# A nanobody at the surface of the copper chaperone CopZ

Our target is the bacterial copper chaperone CopZ: MERAEFGVKGMTCDHCVMTVTKALKGVEGVKLAEVSLAEERAKVTFDPTKASLEQLKEAVNQAGYQAL

Our starting binder is a nanobody of 121 residues: QVQLVETGGGLVQPGGSLRLSCTASGFHDYNAIDNWVRQAPGKGLEWLSGIFDDDDLAYYADSVKGRFTISRDNAKNTLYLQMNSLQPDDTAVYFCAREDFYGPGGAFIYWGQGTQVTVSS

Residues are numbered sequentially along each chain, without an antibody numbering scheme. Every structure and outcome here is a computed view of the interface, and none comes from a laboratory measurement.

The site is a mostly helical stretch of CopZ. At one end, the target's Asp14, His15, Val17 and Met18 meet the nanobody's framework and its CDR2 loop. Further along, the target's Thr21, Lys22, Lys25 and Gly26 face mainly CDR2 and CDR3. We compare each mutant with the parent sequence, meaning the best design at that point.

## Where CDR2 and CDR3 meet the helix

We begin with Phe52→Tyr in the binder's CDR2, where the phenylalanine rests against the target's Met18, Thr21, Lys22 and Lys25. For this substitution, predicted binding to the target is lower. The mutant cannot be placed on CopZ with confidence, so we have no new contacts to read. Tyrosine adds only a hydroxyl, which may lack room or a hydrogen-bond partner here.

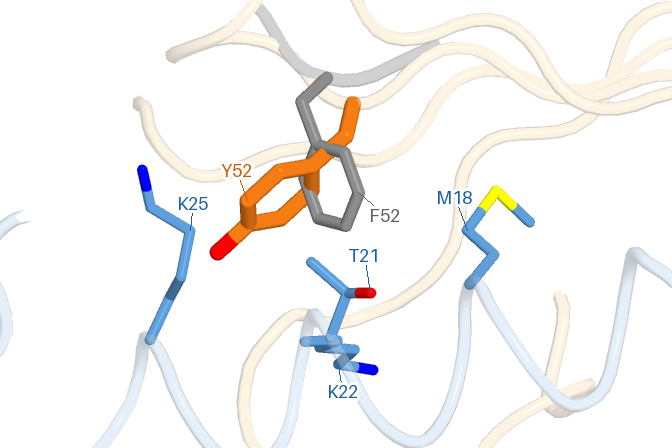
Phe52→Tyr beside the target's Met18, Thr21, Lys22 and Lys25, with the old side chain gray, the new one orange and target residues blue. In every panel, a dashed line is a polar contact in that particular model; some don't hold up in repeat predictions, and the text doesn't count them.

Now take Gly50→Ile + Phe52→Tyr + Asp54→Gln, all in CDR2. On either side of Phe52, the binder's Gly50 grazes the target's Met18, and its Asp54 forms a salt bridge with the target's Lys25. In silico, this combination should lower affinity. No reliable pose emerges. Losing a charge pair may contribute, but the tyrosine is already unfavorable alone, so we cannot judge its companions.

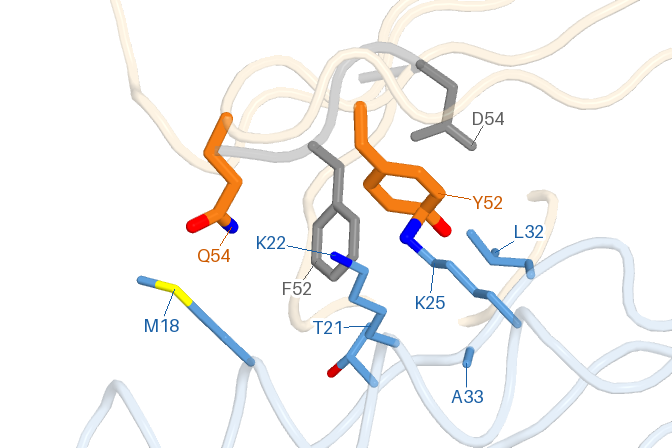
Phe52→Tyr + Asp54→Gln, with target residues including Met18, Thr21, Lys22 and Lys25.

Over in CDR3, Phe101→Glu replaces a ring that lies against the target's Lys25 and Gly26. Following this substitution, modelled binding is reduced, and the binder's placement becomes uncertain. You might expect an acid to suit a neighboring lysine, but lysine also has a long hydrocarbon stem, and nonpolar packing probably matters more at this spot.

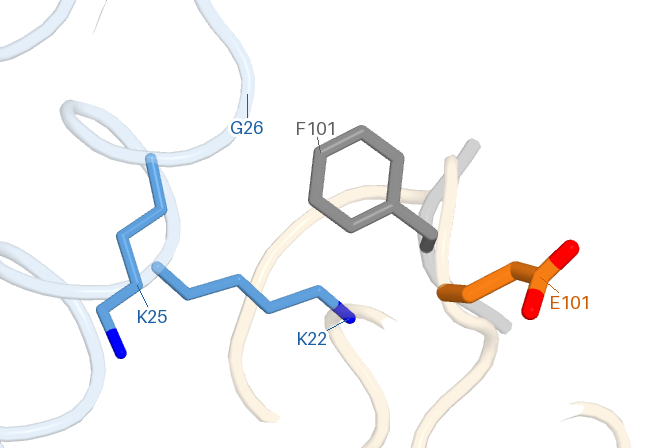
Phe101→Glu beside the target's Lys22, Lys25 and Gly26.

Next comes Ile51→Ser + Phe52→Ile + Phe108→Met. The binder's Phe52 sits on the helix, while its Ile51 and, in CDR3, Phe108 only brush the target's Met18 and His15, respectively. The binder bearing these substitutions is predicted to underperform the parent sequence. It has no trustworthy pose. Trading a flat ring for a branched side chain is a plausible cause, though the three effects cannot be separated.

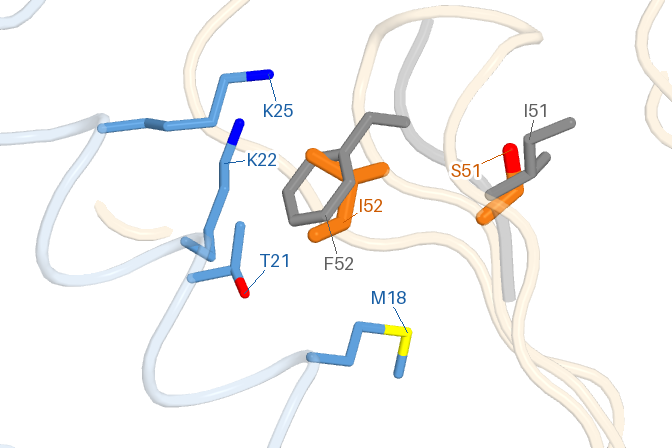
Ile51→Ser + Phe52→Ile near the target's Met18, Thr21, Lys22 and Lys25.

Phe52→Trp offers a larger aromatic ring where the binder meets the target's Met18, Thr21, Lys22 and Lys25. For this mutant, computed binding is lower. The complex is too uncertain to show us contacts, but the bulkier indole may fit poorly into a space that accommodates phenylalanine.

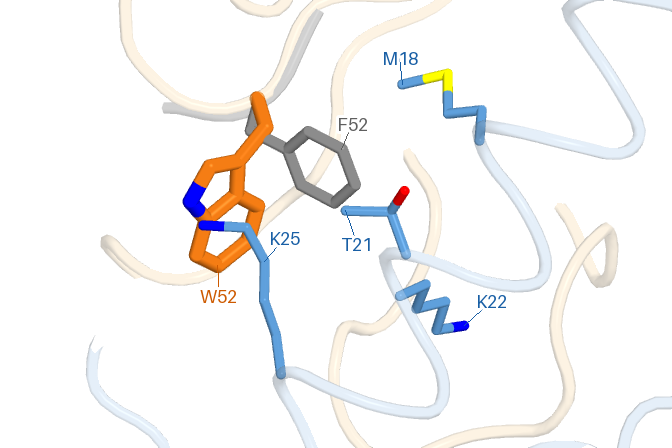
Phe52→Trp, laid onto the parent's pose, with the target's Met18, Thr21, Lys22 and Lys25.

Pro104→Met changes a CDR3 residue whose backbone accepts a hydrogen bond from the target's Lys22. In silico, it should leave affinity about the same, and the proline stays. Methionine finds no lasting contact, while the binder's Phe101 gains packing against that lysine. Perhaps the loss and the gain roughly cancel.

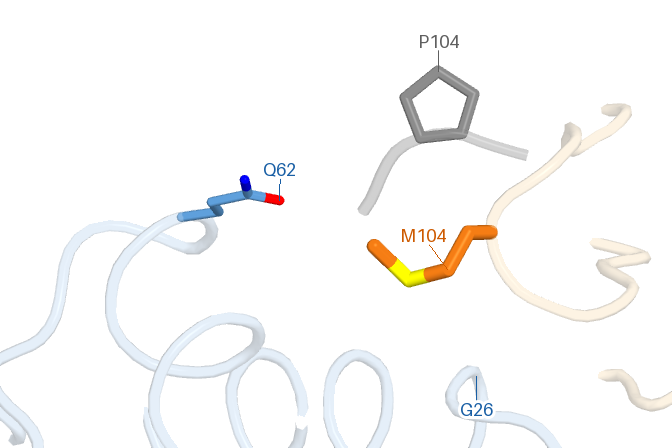
Pro104→Met, with the old binder laid onto the new pose, near the target's Gly26 and Gln62.

Phe52→Glu puts a negative charge where the binder's ring touches the target's Lys22 and Lys25, along with Met18 and Thr21. Following this substitution, predicted binding is reduced. We get no dependable arrangement of the two proteins. Any attraction to the lysines presumably fails to replace the ring's broad nonpolar surface, and the starting design remains our parent sequence.

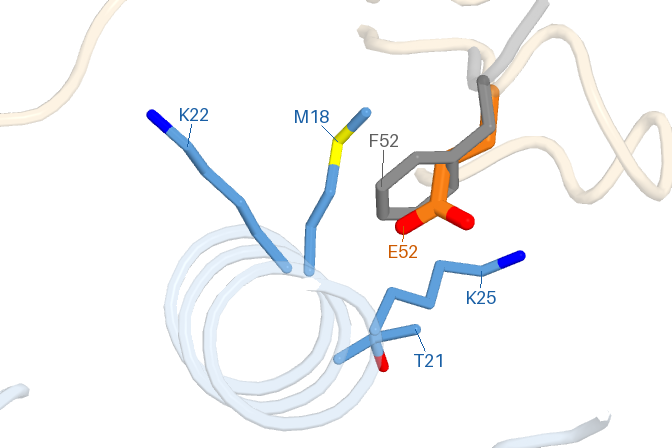
Phe52→Glu, laid onto the parent's pose, among the target's Met18, Thr21, Lys22 and Lys25.

## The rim around the target's Lys25 and Gly26

Consider Asp53→Trp, at a CDR2 position where the aspartate has no consistent contact with CopZ. The binder bearing it is predicted to outperform the parent sequence, and we carry it forward. The tryptophan leans on the target's Lys25, and the binder's Phe101 picks up the target's Lys22. The added packing may help, although simply removing the aspartate could matter too.

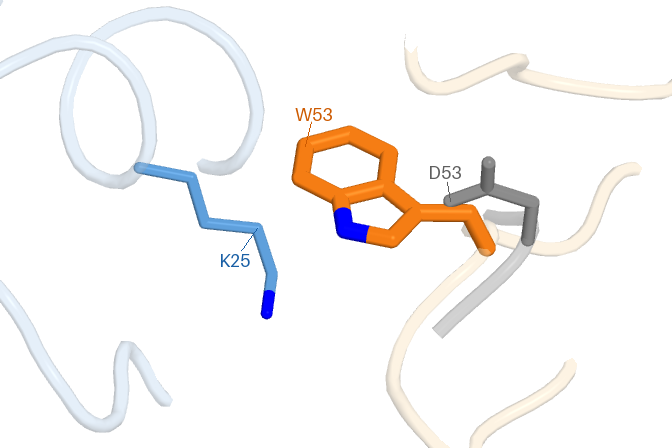
Asp53→Trp beside the target's Lys25.

Gly106→Tyr likewise introduces an aromatic ring, this time at a CDR3 position with no regular partner on the target. For this substitution, expected binding is essentially steady, so we keep the glycine. The tyrosine finds no partner either, which suggests that it lies too far from CopZ to contribute.

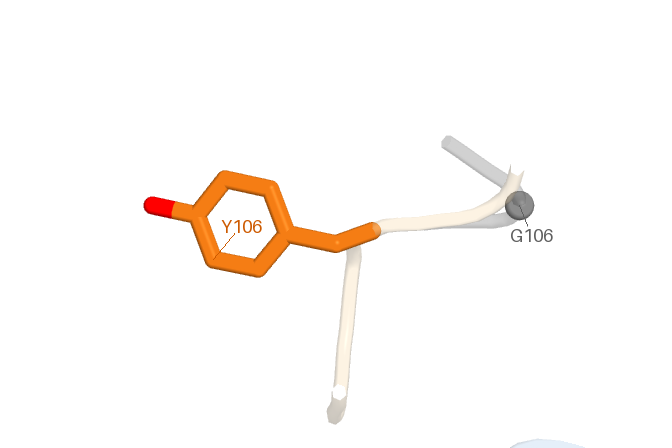
Gly106→Tyr, with the old binder laid onto the new pose and no target residue close enough to draw.

Trp53→Leu exchanges the binder's new ring, which rests on the target's Lys25, for a smaller aliphatic side chain. In silico, this should raise affinity, and the mutant becomes the parent sequence. Leucine itself makes no persistent contact. Meanwhile, the binder's Glu99 gains packing on the target's Lys22 as the binder's Phe101 loses it. Position 53 may therefore act indirectly, through the way the loops settle.

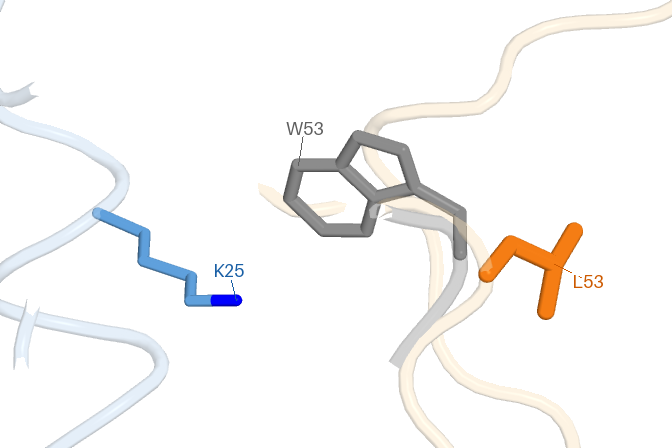
Trp53→Leu near the target's Lys25.

Tyr102→Arg alters a CDR3 residue that lies against the target's Gly26. Following this substitution, modelled binding is enhanced, and we keep the arginine. It retains that packing and adds a hydrogen bond to the backbone of the target's Lys25. The binder's Phe101 also gains packing on the target's Lys22 and Gly26, while the binder's Glu99 loses its packing on that Lys22. Backbone carbonyls are often exposed at the end of a helix, so a long hydrogen-bond donor plausibly suits this spot.

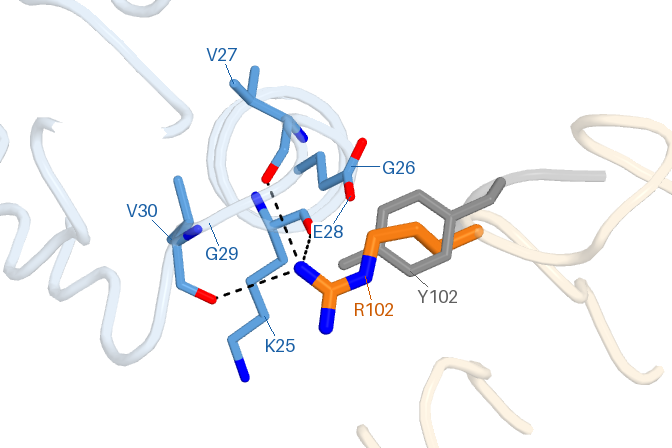
Tyr102→Arg, with the old binder laid onto the new pose, alongside target residues Lys25 through Val30.

## Along the helix face

Phe101→Ser puts a small polar group in place of the CDR3 ring, which now touches the target's Lys22, Lys25 and Gly26. The binder bearing it is predicted to fall far below the parent sequence. No convincing pose is found. Both serine and glutamate fare poorly here, consistent with a need for a sizeable nonpolar surface.

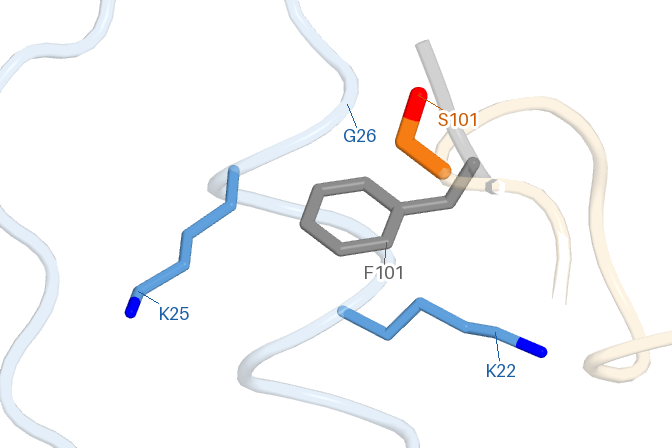
Phe101→Ser, laid onto the parent's pose, with the target's Lys22, Lys25 and Gly26.

Phe52→Leu keeps a hydrophobic side chain where the binder covers the target's Met18, Thr21, Lys22 and Lys25. For this substitution, computed binding is much lower. The mutant's position on CopZ is unresolved, but we can infer that hydrophobicity alone is insufficient, and that the ring's flat shape probably counts.

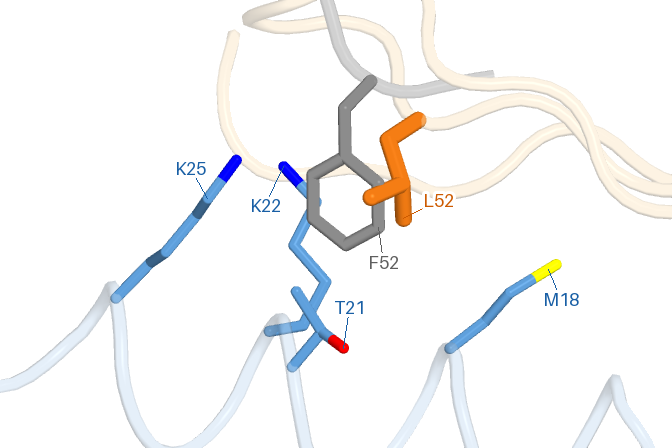
Phe52→Leu with the target's Met18, Thr21, Lys22 and Lys25.

Further along CDR2, Tyr59→His swaps one ring for another where the tyrosine lies across the target's Asp14, Val17 and Met18. In silico, this should lower affinity sharply. The mutant yields no reliable complex. Histidine is smaller and more polar, so it may cover the valine and methionine less well.

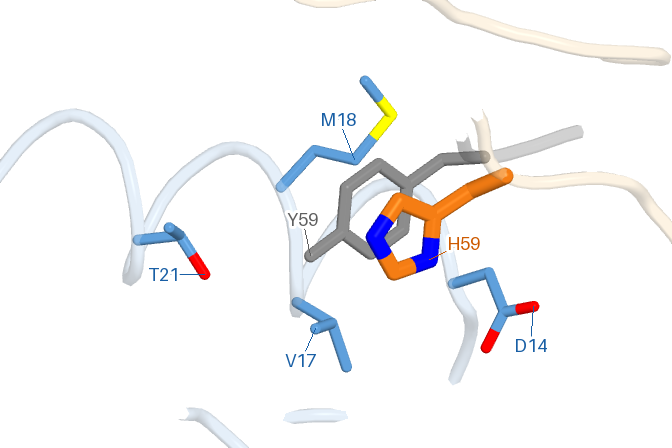
Tyr59→His beside the target's Asp14, Val17, Met18 and Thr21.

Leu57→Gln + Ala58→Thr + Gly105→Arg changes two CDR2 residues and one in CDR3, none in sustained contact with CopZ. Following these substitutions, predicted binding is enhanced, and all three enter the parent sequence. The binder's Gln57 just skims the target's Thr21, Lys25 and Ala33, the other two find no stable partner, and the binder's Phe101 loses its packing on the target's Gly26. These contacts do not explain the gain, and we cannot credit any single substitution.

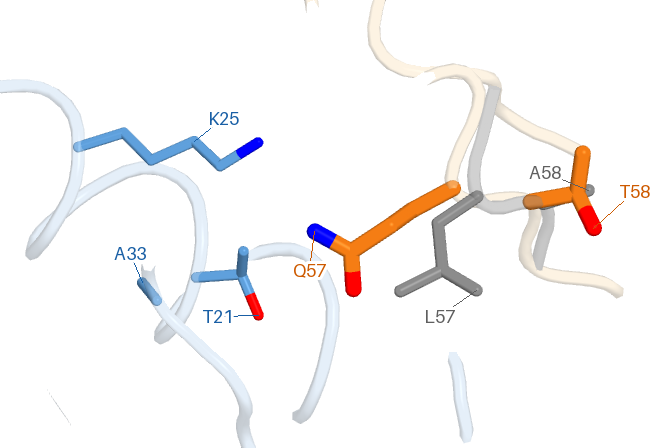
Leu57→Gln + Ala58→Thr near the target's Thr21, Lys25 and Ala33.

Phe52→Leu now comes up in this new background, again replacing the binder ring that spans the target's Met18, Thr21, Lys22 and Lys25. The binder bearing it is expected to underperform the parent sequence by a wide margin. Once more its placement is uncertain. The nearby substitutions apparently do not relieve the need for phenylalanine.

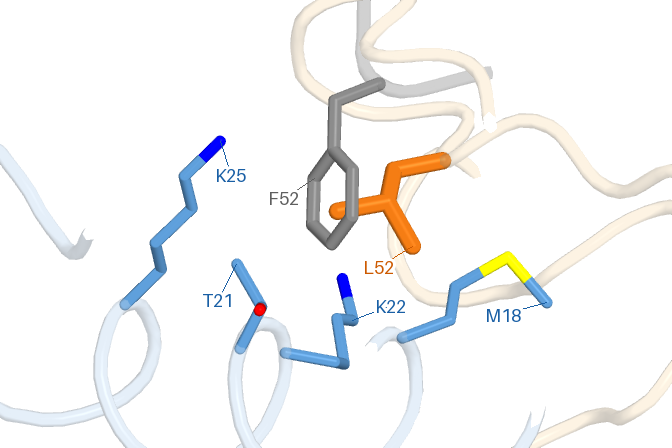
Phe52→Leu in the updated parent sequence, with the target's Met18, Thr21, Lys22 and Lys25.

## The loops around the target's Lys22 and Lys25

Glu99→Lys reverses the charge of a CDR3 residue that forms a salt bridge with the target's Lys22. For this substitution, modelled binding is far lower. The new lysine has no steady partner. The binder's Asn31 gains a hydrogen bond to the target's Lys22, but the binder's Lys65 and Phe101 lose their holds on the target's Asp14 and Lys25, respectively. Repulsion between like charges probably shifts the wider interface.

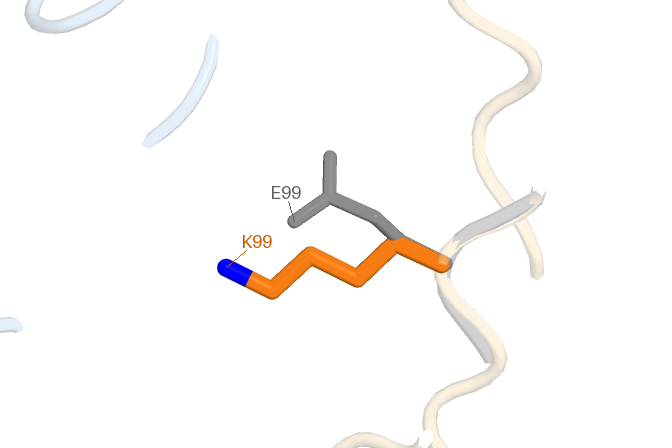
Glu99→Lys, with the old binder laid onto the new pose and no target residue near enough to show.

Arg102→Pro changes a CDR3 residue that, in the current parent sequence, lightly touches the target's Lys25, Gly26, Val27 and Glu28. In silico, it should lower affinity. Proline keeps none of those contacts consistently. It lacks arginine's reach and hydrogen-bond donors, and it may also constrain the loop unfavorably.

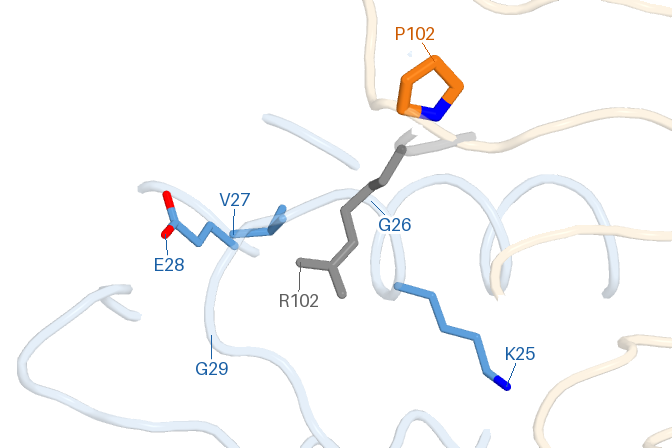
Arg102→Pro alongside target residues Lys25 through Gly29.

Leu53→Trp brings tryptophan back to a CDR2 position where leucine has no lasting contact with the target. Following this substitution, predicted binding is greatly reduced, so leucine stays. This time the tryptophan has no stable contact either, leaving the size of the loss unexplained. Tryptophan is favored over aspartate here, but leucine is favored over tryptophan in both backgrounds, perhaps because it fits better within the loop.

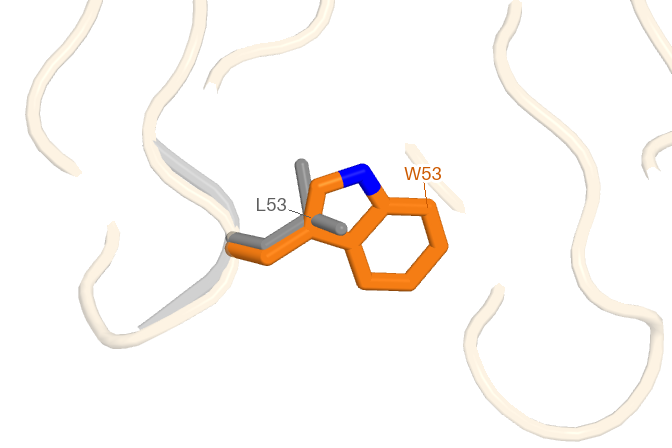
Leu53→Trp, with no target residue close enough to draw.

## The whole interface

The best design overall carries Asp53→Leu + Leu57→Gln + Ala58→Thr + Tyr102→Arg + Gly105→Arg: QVQLVETGGGLVQPGGSLRLSCTASGFHDYNAIDNWVRQAPGKGLEWLSGIFLDDDQTYYADSVKGRFTISRDNAKNTLYLQMNSLQPDDTAVYFCAREDFRGPRGAFIYWGQGTQVTVSS

It is predicted to bind far better than the starting design, although confidence in its modelled interface is only moderate.

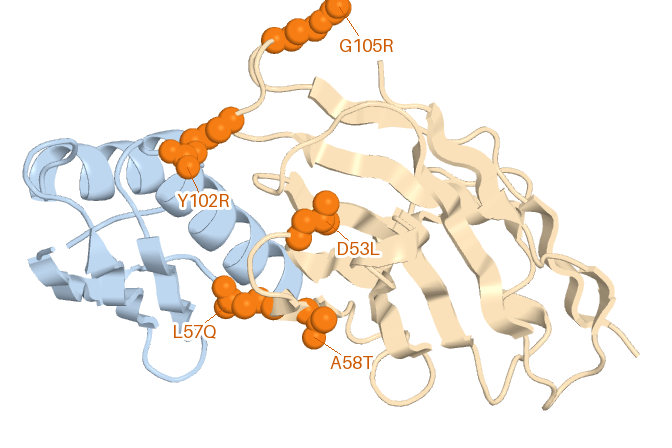
The final complex, with CopZ pale blue, the binder pale orange and side chains that differ from the start as orange spheres.

So what does CopZ want from a binder? The predictions favor aromatic rings along its helix. The binder's Phe52 covers the target's Met18, Thr21, Lys22 and Lys25; its Tyr59 covers the target's Asp14, Val17 and Met18; and its Phe101 lies against the same target lysines. The binder's Ile33 and Trp47 add packing around the target's Met18, though neither is varied here.

Around those rings, the predictions favor complementary charges. The binder's Asp54 and Asp55 pair with the target's Lys25, and its Glu99 with the target's Lys22. The binder's Lys65 and the backbone of its Tyr60 engage the target's Asp14.

The computed gains come at the binder's rim, from leucine at 53, arginine at 102, and Gln57, Thr58 and Arg105 as a group. The predictions argue against replacing the binder's Phe52, even with a close relative, and against histidine at 59, lysine at 99, small or acidic side chains at 101, and proline at 102. They favor keeping the central rings and salt bridges intact while varying the loop positions around them.